Q: The target is a tRNA-specific adenosine deaminase from an Alphaproteobacteria bacterium: MFVKVKKYWSKRVEYNMNEYFMKLALDLAKKSFKQNEIPVGCVLVNDKNEIISCASNSMVKNHDPTSHAEIVAIRKACKKLKTTKLLNFSIYTTLEPCLMCESLIISVGIKKIYFGAFSDNVKIHKRKIKNYFSSNNNYEFFGGFKEKECSDLIINALEKKR

The starting binder is a nanobody: QVQLQESGGGLVQAGGSLRLSCAVSGSSFTINQTDWYRQAPGKQRELVASLLGEIITTYADSVKGRFTITRDNAKNTVYLQMNSLKPEDTAVYYCHAVGFPKSDPNKVYEYWGQGTQVTVSS

Backbone model:
């Protein structure tokens, strides 16, 4: 005989924290792809692993060439926290930050930067300067998280819309 | 240990409203994502609404404009307000959460509730 009301166990599925946050950024990027944007997503996380802001690329929607996922996410976080500094934050973005976004990231003091796709590998906003701006070793850039998925999404978006 | 407990389901006439609640018990972790899924008889479980860090809501196309997900951090409870209900909304609704236990902050865990039945009669 069956019991109609059976308590479902909360099931735990273990995986890496950085992969989780990159997965969320990727899901945001997929949403912007459906909105005819270059599919980039971004998640900002504080030192307690709390998500403070999220964004996706919205350049076409806003008619604003600066509305990259990273820029929008940082602006939202700063407005929410009423500050211009995001010390001890980590940023997760599906595409290697361009020089504009990197400059803002460093300016607000974000020192841990995680990204998925390398811009050279997806042929988008190639970095002519191969070194990152930071002149000290406190800034850490880590690439390649969910790299295939992040890269494939951007490559598909850049292919002919045919 | 973390547990999710849904409530608020029941029988309602088409065009009516229900509010589902998901109480989260367990004080030793950070929750970054809470979702509602549903499973109709003979169908696979599908995402209905997602709330990421109280910042971004995502809805299935079939429920946009009718359903609203919210969170009350003081009560550690997530709500799904369902308006303009249709017979095709009939399903078992499941609460789902993703979080980080404080004892192991480098790992991510997913949690599921037991489900609550919503039946919409024509």
């Amino acid at each position: 005989m069956f019991v109609k009301v059976k308590k479902y166990w909360s099931k735990r599925v273990e995986y890496n924290m950085n992969e989780y946050f990159m997965k969320l950024a990727l899901d945001l990027a997929k949403k912007s792809f459906k909105q005819n944007e270059i599919p980039v997503g971004c998640v900002l996380v504080n030192d307690k692993n709390e998500i403070i802001s999220c964004a996706s690329n919205s350049m076409v929607k806003n008619h604003d060439p600066t509305s990259h996922a990273e820029i929008v996410a940082i602006r939202k976080a700063c407005k929410k926290l009423k500050t211009t500094k995001l010390l001890n934050f980590s940023i997760y973005t599906t595409l290697e930050p361009c020089l504009m976004c990197e400059s803002l990231i460093i300016s607000v003091g974000i020192k841990k930067i995680y990204f998925g796709a390398f811009s050279d590998n997806v042929k988008i906003h190639k970095r002519k300067i191969k070194n990152y701006f930071s002149s000290n070793n406190n800034y850490e850039f880590f690439g390649g998280f969910k790299e295939k998925e992040c890269s494939d999404l951007i490559i598909n978006a850049l292919e002919k819309k045919r | 240990q973390v547990q999710l407990q849904e409530s608020g389901g029941g029988l309602v006439q088409a065009g009516g409203s229900l509010r589902l609640s998901c109480a989260v018990s367990g004080s030793s972790f950070t929750i970054n994502q809470t979702d509602w899924y549903r499973q109709a008889p003979g169908k696979q479980r599908e995402l209905v609404a997602s709330l990421l860090g109280e910042i971004i809501t995502t809805y299935a196309d079939s429920v946009k404009g009718r359903f609203t997900i919210t969170r009350d951090n003081a009560k550690n409870t997530v709500y799904l307000q369902m308006n303009s209900l249709k017979p095709e909304d009939t399903a078992v609704y499941y609460c789902h959460a993703v979080g980080f236990p404080k004892s192991d902050p480098n790992k991510v865990y997913e949690y599921w509730g037991q489900g609550t039945q919503v039946t919409v009669s024509s």

Where is the site?

A: It spans a target strand from Glu14 to Asn16, a helix carrying Met17, Tyr20, Phe21 and Leu24, and a loop around Asn49 and Ile51. Both chains are numbered sequentially, without an antibody scheme. Every structure and outcome here is predicted, and nothing is measured.

Q: What does Q33F do in CDR1?

A: It is predicted to weaken binding, so the start stays. Neither version is placed confidently on the target, leaving no contacts to explain why.

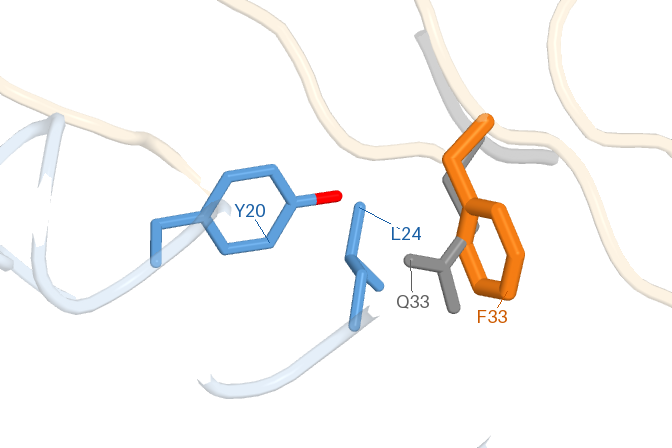
Q33F near target Tyr20 and Leu24, with the old side chain gray, the new one orange and target residues blue. In every panel, a dashed line is a polar contact in that particular model; the description keeps to bonds found in a majority of the models.

Q: And L52I, in CDR2?

A: It is predicted to bind better and becomes the best design so far. The binder now has a defined pose, with Ile52 against target Leu24. Isoleucine branches nearer the backbone than leucine, which may fit this helix face better.

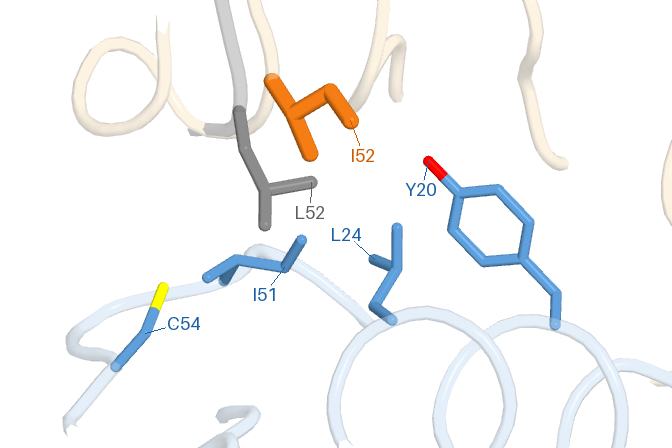
L52I near target Tyr20, Leu24, Ile51 and Cys54.

Q: What about V108A, in CDR3?

A: Predicted binding is about unchanged, so valine stays. Alanine gives up packing against target Tyr15 and Met17 but still touches Tyr20 and keeps the backbone hydrogen bond to Tyr15. That bond may matter more than side-chain bulk.

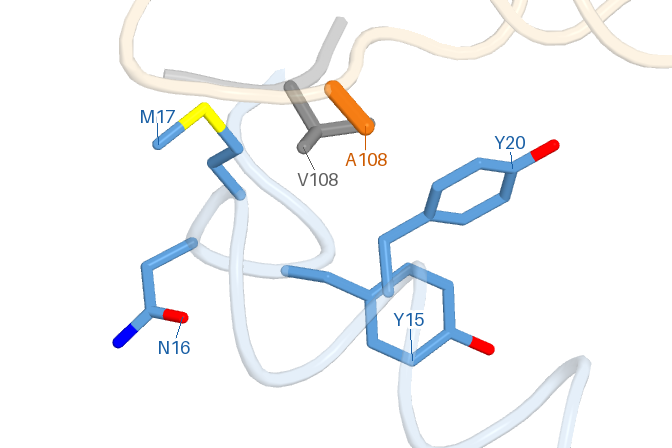
V108A beside target Tyr15, Met17 and Tyr20.

Q: How does N32L+I55D+I56T fare?

A: The set is predicted to strengthen binding and is kept. In CDR1, Leu32 trades hydrogen bonds to the backbone of target Asn49 and Ile51 for added hydrophobic contact with Phe21. In CDR2, Asp55 replaces packing against target Ser53 with a salt bridge to Lys80, while Thr56 leaves target Leu28 but retains Cys54. This round cannot apportion the credit.

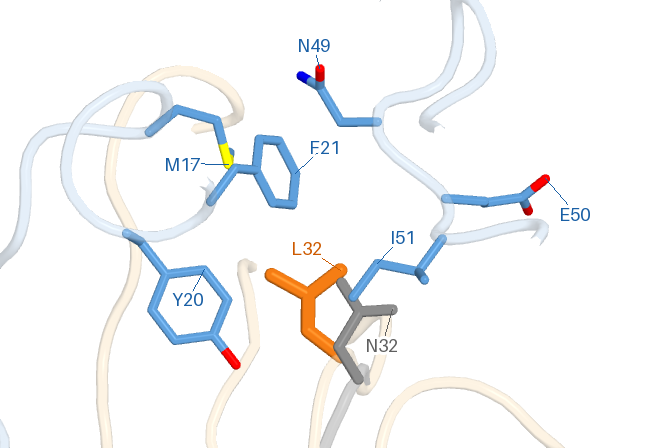
N32L among target Tyr20, Phe21, Asn49 and Ile51.

Q: What if T56I restores that isoleucine?

A: The reversal is computed to be unfavorable, so Thr56 stays. Both residues touch target Cys54, so the contacts don't explain it, though a smaller, more polar side chain may suit this spot.

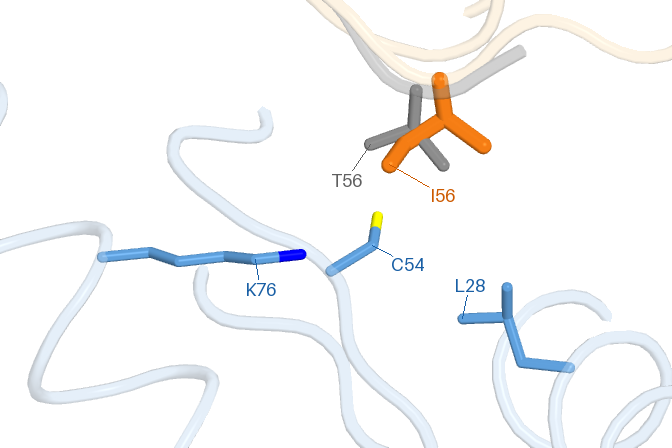
T56I near target Leu28, Cys54 and Lys76.

Q: What happens with Q33T?

A: This variant is predicted to bind more tightly and is carried forward. Thr33 preserves glutamine's hydrogen bond to target Tyr20 and adds packing against Tyr20 and Leu24. Having both a hydroxyl and a methyl probably lets it do both jobs.

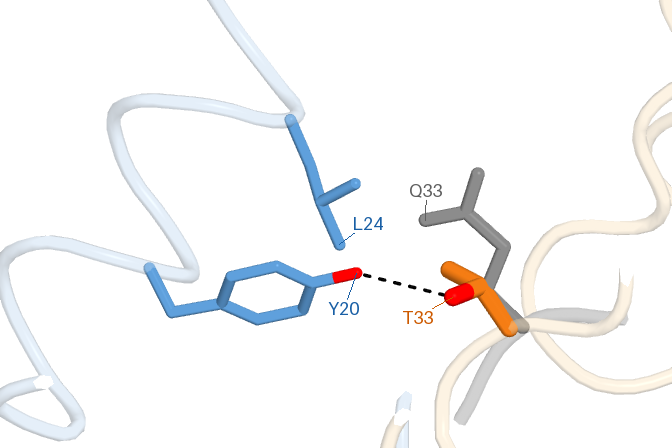
Q33T beside target Tyr20 and Leu24.

Q: And T56I+P105L+V108I?

A: It is predicted to bind far worse and is dropped. Ile56 adds contact with target Ser53, Leu105 only grazes the target as proline does, and Ile108 keeps valine's partners. Binder Asn106 loses its backbone hydrogen bond to target Met17, which may compound the cost of T56I seen alone.

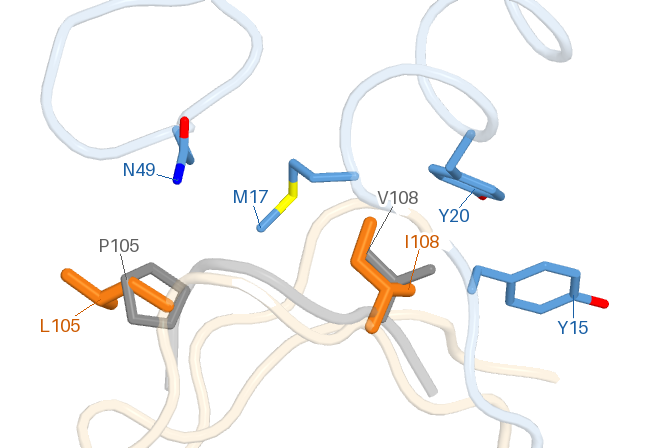
V108I and P105L near target Tyr15, Met17, Tyr20 and Asn49.

Q: What comes of T33Y+V98F+Y111L?

A: It underperforms in silico and is set aside. Tyr33 keeps contact with target Leu24 but loses both the hydrogen bond and the packing with Tyr20, a plausible cause. In CDR3, Phe98 and Leu111 still touch target Tyr20 and Ser10 respectively, though either could contribute.

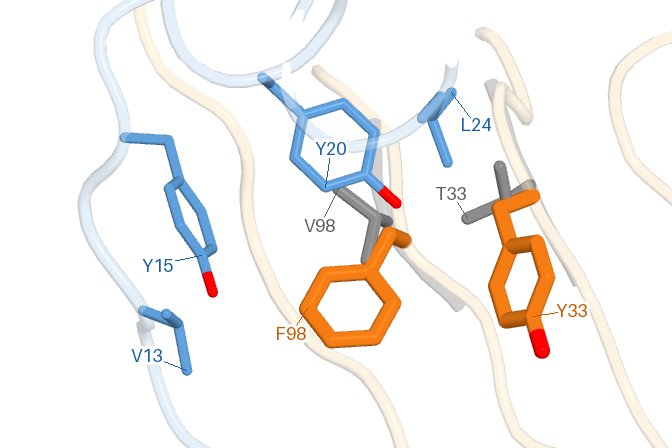
T33Y and V98F near target Tyr15, Tyr20 and Leu24.

Q: How about N106T+V108A?

A: The pair outperforms in silico and becomes the best design so far. Both positions keep their backbone hydrogen bonds, to target Met17 and Tyr15, while Ala108 sheds valine's packing. Binder Glu110 gains a backbone bond to target Val13, binder Val98 reaches target Tyr15, and binder Tyr59 bonds to target Lys31. CDR3 may lie better along the target strand. V108A alone is neutral in an earlier design, suggesting that Thr106 or the combination matters.

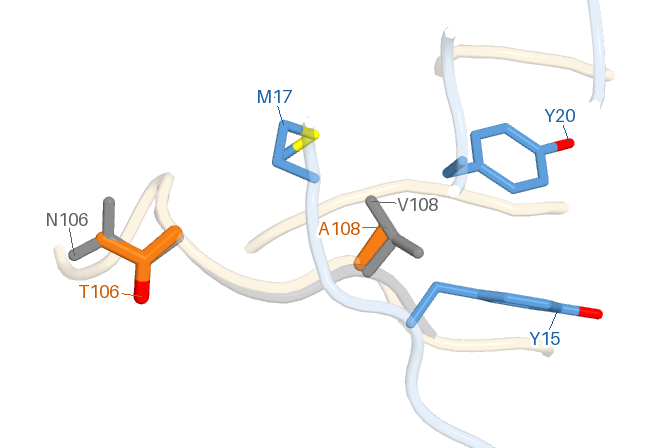
V108A and N106T beside target Tyr15, Met17 and Tyr20.

Q: What does I52R+F100L do?

A: It is predicted to weaken binding greatly and is discarded. Arg52 gains a salt bridge to target Asp27 and touches Leu24, but leaves Leu28 and Ile51. Binder Leu32 also loses target Ile51, while Leu100 keeps phenylalanine's contacts with target Met17 and Asn49. A long, charged side chain may disrupt the hydrophobic patch, although its effect isn't isolated.

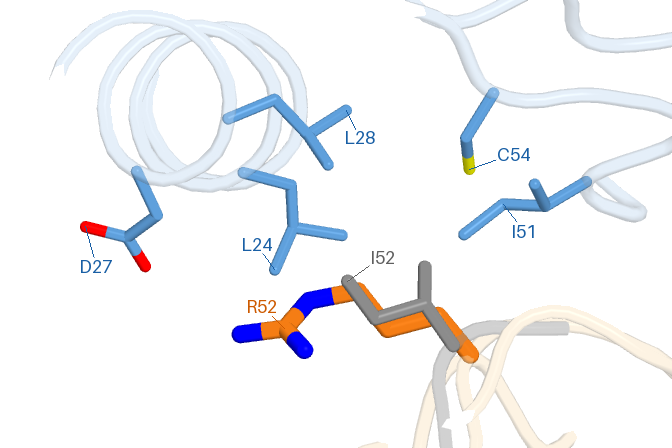
I52R among target Leu24, Asp27, Leu28, Ile51 and Cys54.

Q: And K107Y, in CDR3?

A: It is computed to be roughly neutral, so Lys107 remains. Tyrosine exchanges the salt bridge and packing with target Glu14 for packing against Tyr15 and Asn16, and binder Pro105 loses its bond to target Asn49. Gains and losses appear to cancel.

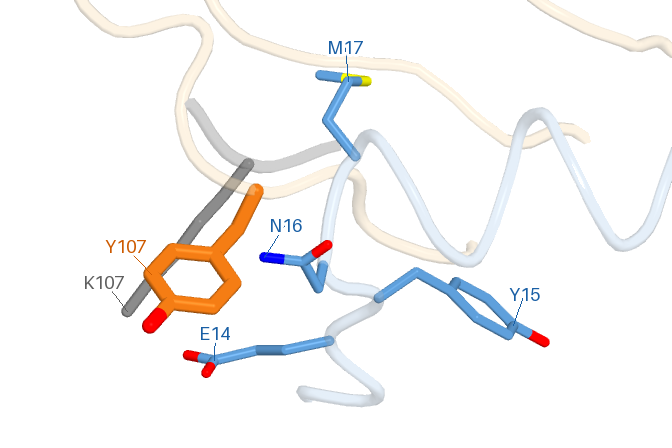
K107Y beside target Glu14, Tyr15 and Asn16.

Q: What about Y59D, in CDR2?

A: Predicted binding hardly moves, and tyrosine stays. The backbone of Tyr59 hydrogen-bonds to target Lys31, whereas Asp59 merely brushes it, suggesting that this bond contributes little.

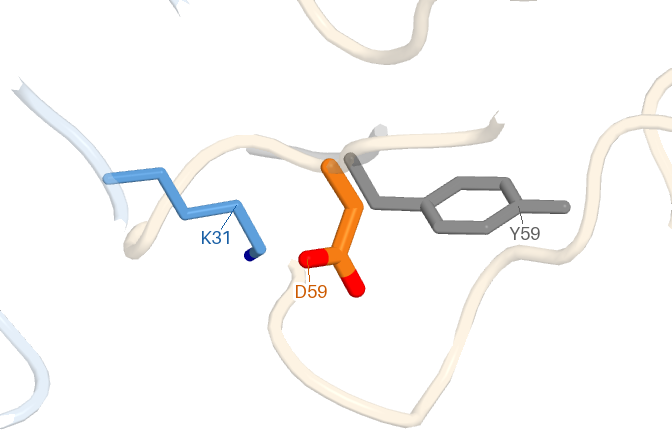
Y59D beside target Lys31.

Q: How does I52F+G53R+Y109F fare?

A: It is predicted to bind much more weakly and is dropped. Beforehand, binder Ile52 rests against target Leu28, Ile51 and Cys54, binder Gly53 skims target Ile51, and binder Tyr109 lies against target Arg12 and Glu14. Afterward, no reliable pose emerges. Enlarging two adjacent CDR2 residues may crowd the interface, but there are no new contacts to check.

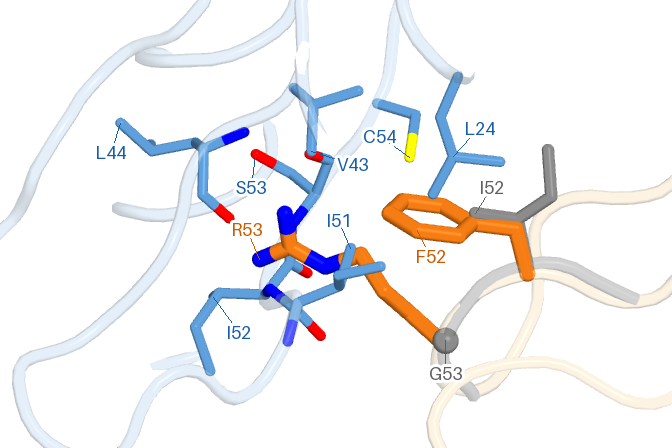
I52F and G53R overlaid on the earlier design's pose, near target Leu24, Ile51 and Cys54.

Q: What happens with L32F?

A: It is computed to be strongly unfavorable, so Leu32 stays. Both side chains touch target Met17, Tyr20, Phe21 and Ile51, so those partners don't explain the drop. The rigid ring may be too bulky for this pocket, and binder Glu110 also loses its packing against target Tyr15.

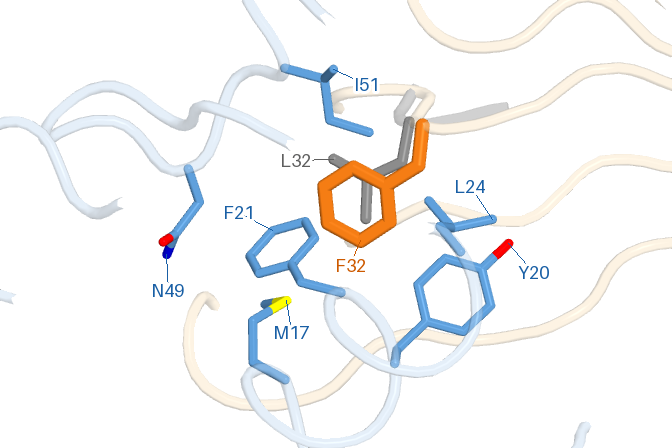
L32F among target Met17, Tyr20, Phe21 and Ile51.

Q: And L32N+P105G+A108P?

A: It underperforms badly in silico and is discarded. The pose shifts, and Asn32 bonds to the backbone of target Asn49 but loses Met17 and Phe21. Gly105 loses the backbone bond to target Asn49. Pro108 touches target Tyr20 but loses the bond to Tyr15, consistent with proline lacking an amide hydrogen. Any of these could contribute.

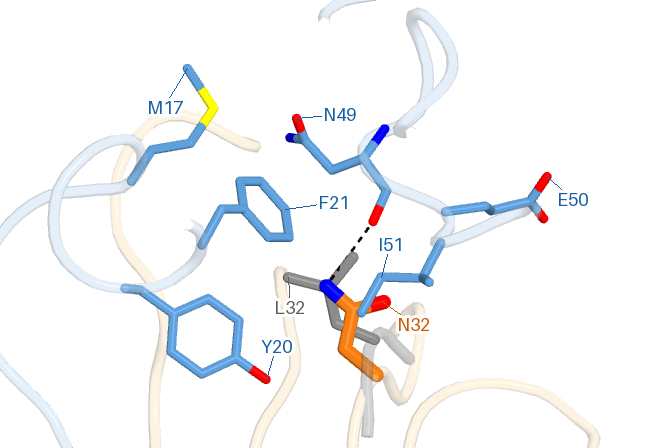
L32N among target Met17, Tyr20, Phe21, Asn49 and Ile51.

Q: What does V98P do?

A: It is predicted to bind far worse, so valine remains. Pro98 keeps target Tyr20 but loses Tyr15, and binder Thr33 stops packing against target Tyr20. Proline may distort the base of CDR3, where valine bridges the two rings.

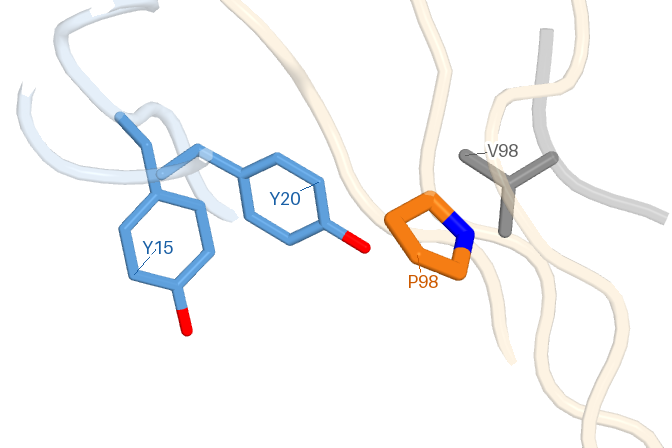
V98P beside target Tyr15 and Tyr20.

Q: How about G53N?

A: The edit is predicted to weaken binding and is not kept. Glycine skims target Ile51, while asparagine lightly touches the stretch from Ile51 to Cys54, and the pose shifts. Binder Asp55 switches from target Lys80 to Lys76, binder Glu54 takes over Lys80, and binder Val98 loses target Tyr15. There may be little room for a side chain here.

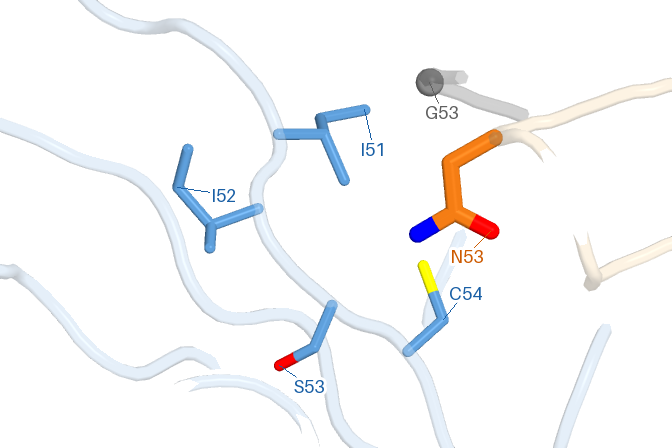
G53N beside target Ile51, Ile52, Ser53 and Cys54.

Q: And T33H+A108L+E110K?

A: This set is computed to be highly unfavorable and is dropped. His33 keeps the hydrogen bond to target Tyr20 but no longer packs against it. Leu108 touches target Met17 and Tyr20 yet loses the backbone bond to Tyr15. Lys110 makes no stable contact, forfeiting glutamate's bonds to target Val13 and Tyr15. CDR3 seems to peel away from the strand, though no single edit can be blamed.

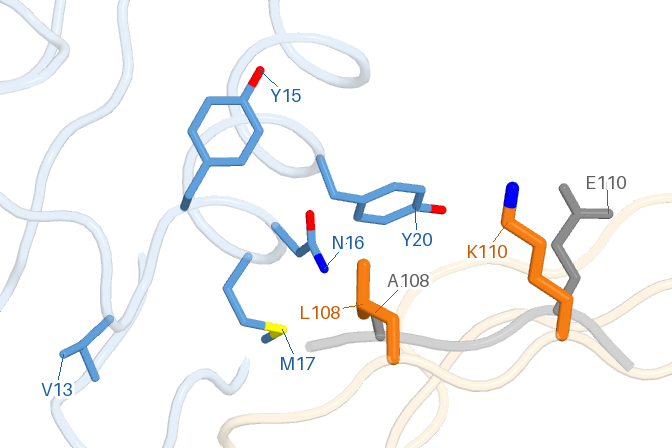
A108L and E110K near target Val13, Tyr15, Met17 and Tyr20.

Q: Which design is best overall?

A: The design from round nine, carrying N32L+Q33T+L52I+I55D+I56T+N106T+V108A, is predicted to bind far better than the start and has a confidently modelled interface.

Its sequence is: QVQLQESGGGLVQAGGSLRLSCAVSGSSFTILTTDWYRQAPGKQRELVASLIGEDTTTYADSVKGRFTITRDNAKNTVYLQMNSLKPEDTAVYYCHAVGFPKSDPTKAYEYWGQGTQVTVSS

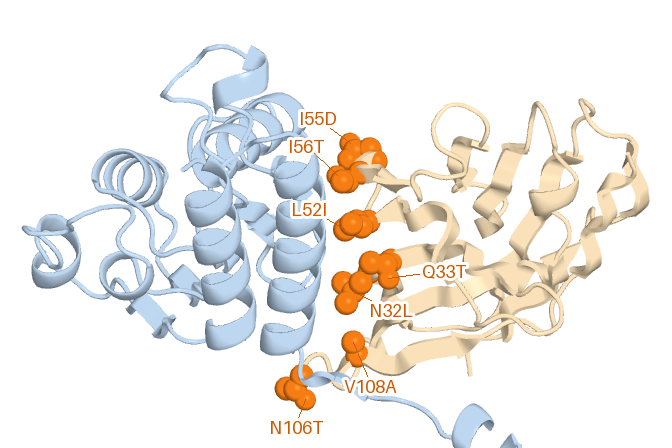
The whole final complex, with the target pale blue, the binder pale orange and side chains that differ from the start as orange spheres.

Q: What does this target want from a binder?

A: The predictions favor modestly sized side chains against its hydrophobic helix face and neighboring loop. Binder Leu32 sits among target Met17, Tyr20, Phe21 and Ile51, binder Thr33 bonds to and packs against target Tyr20, and binder Ile52 covers target Leu28, Ile51 and Cys54. Binder Val98 spans target Tyr15 and Tyr20.

They also favor a CDR3 whose backbone pairs with the target, through binder Thr106, Ala108 and Glu110 opposite target Met17, Tyr15 and Val13. In CDR2, threonine is preferred to isoleucine at 56, and Asp55 meets target Lys80, though its separate benefit is untested. Binder positions 107 and 59 each tolerate the substitution tried.

On the binder, the predictions argue against aromatic rings at 32 or 33, proline at 98 and asparagine in place of Gly53. Less certainly, because those edits come in groups, they disfavor bulk or charge at 52 and changes that break CDR3's backbone pairing.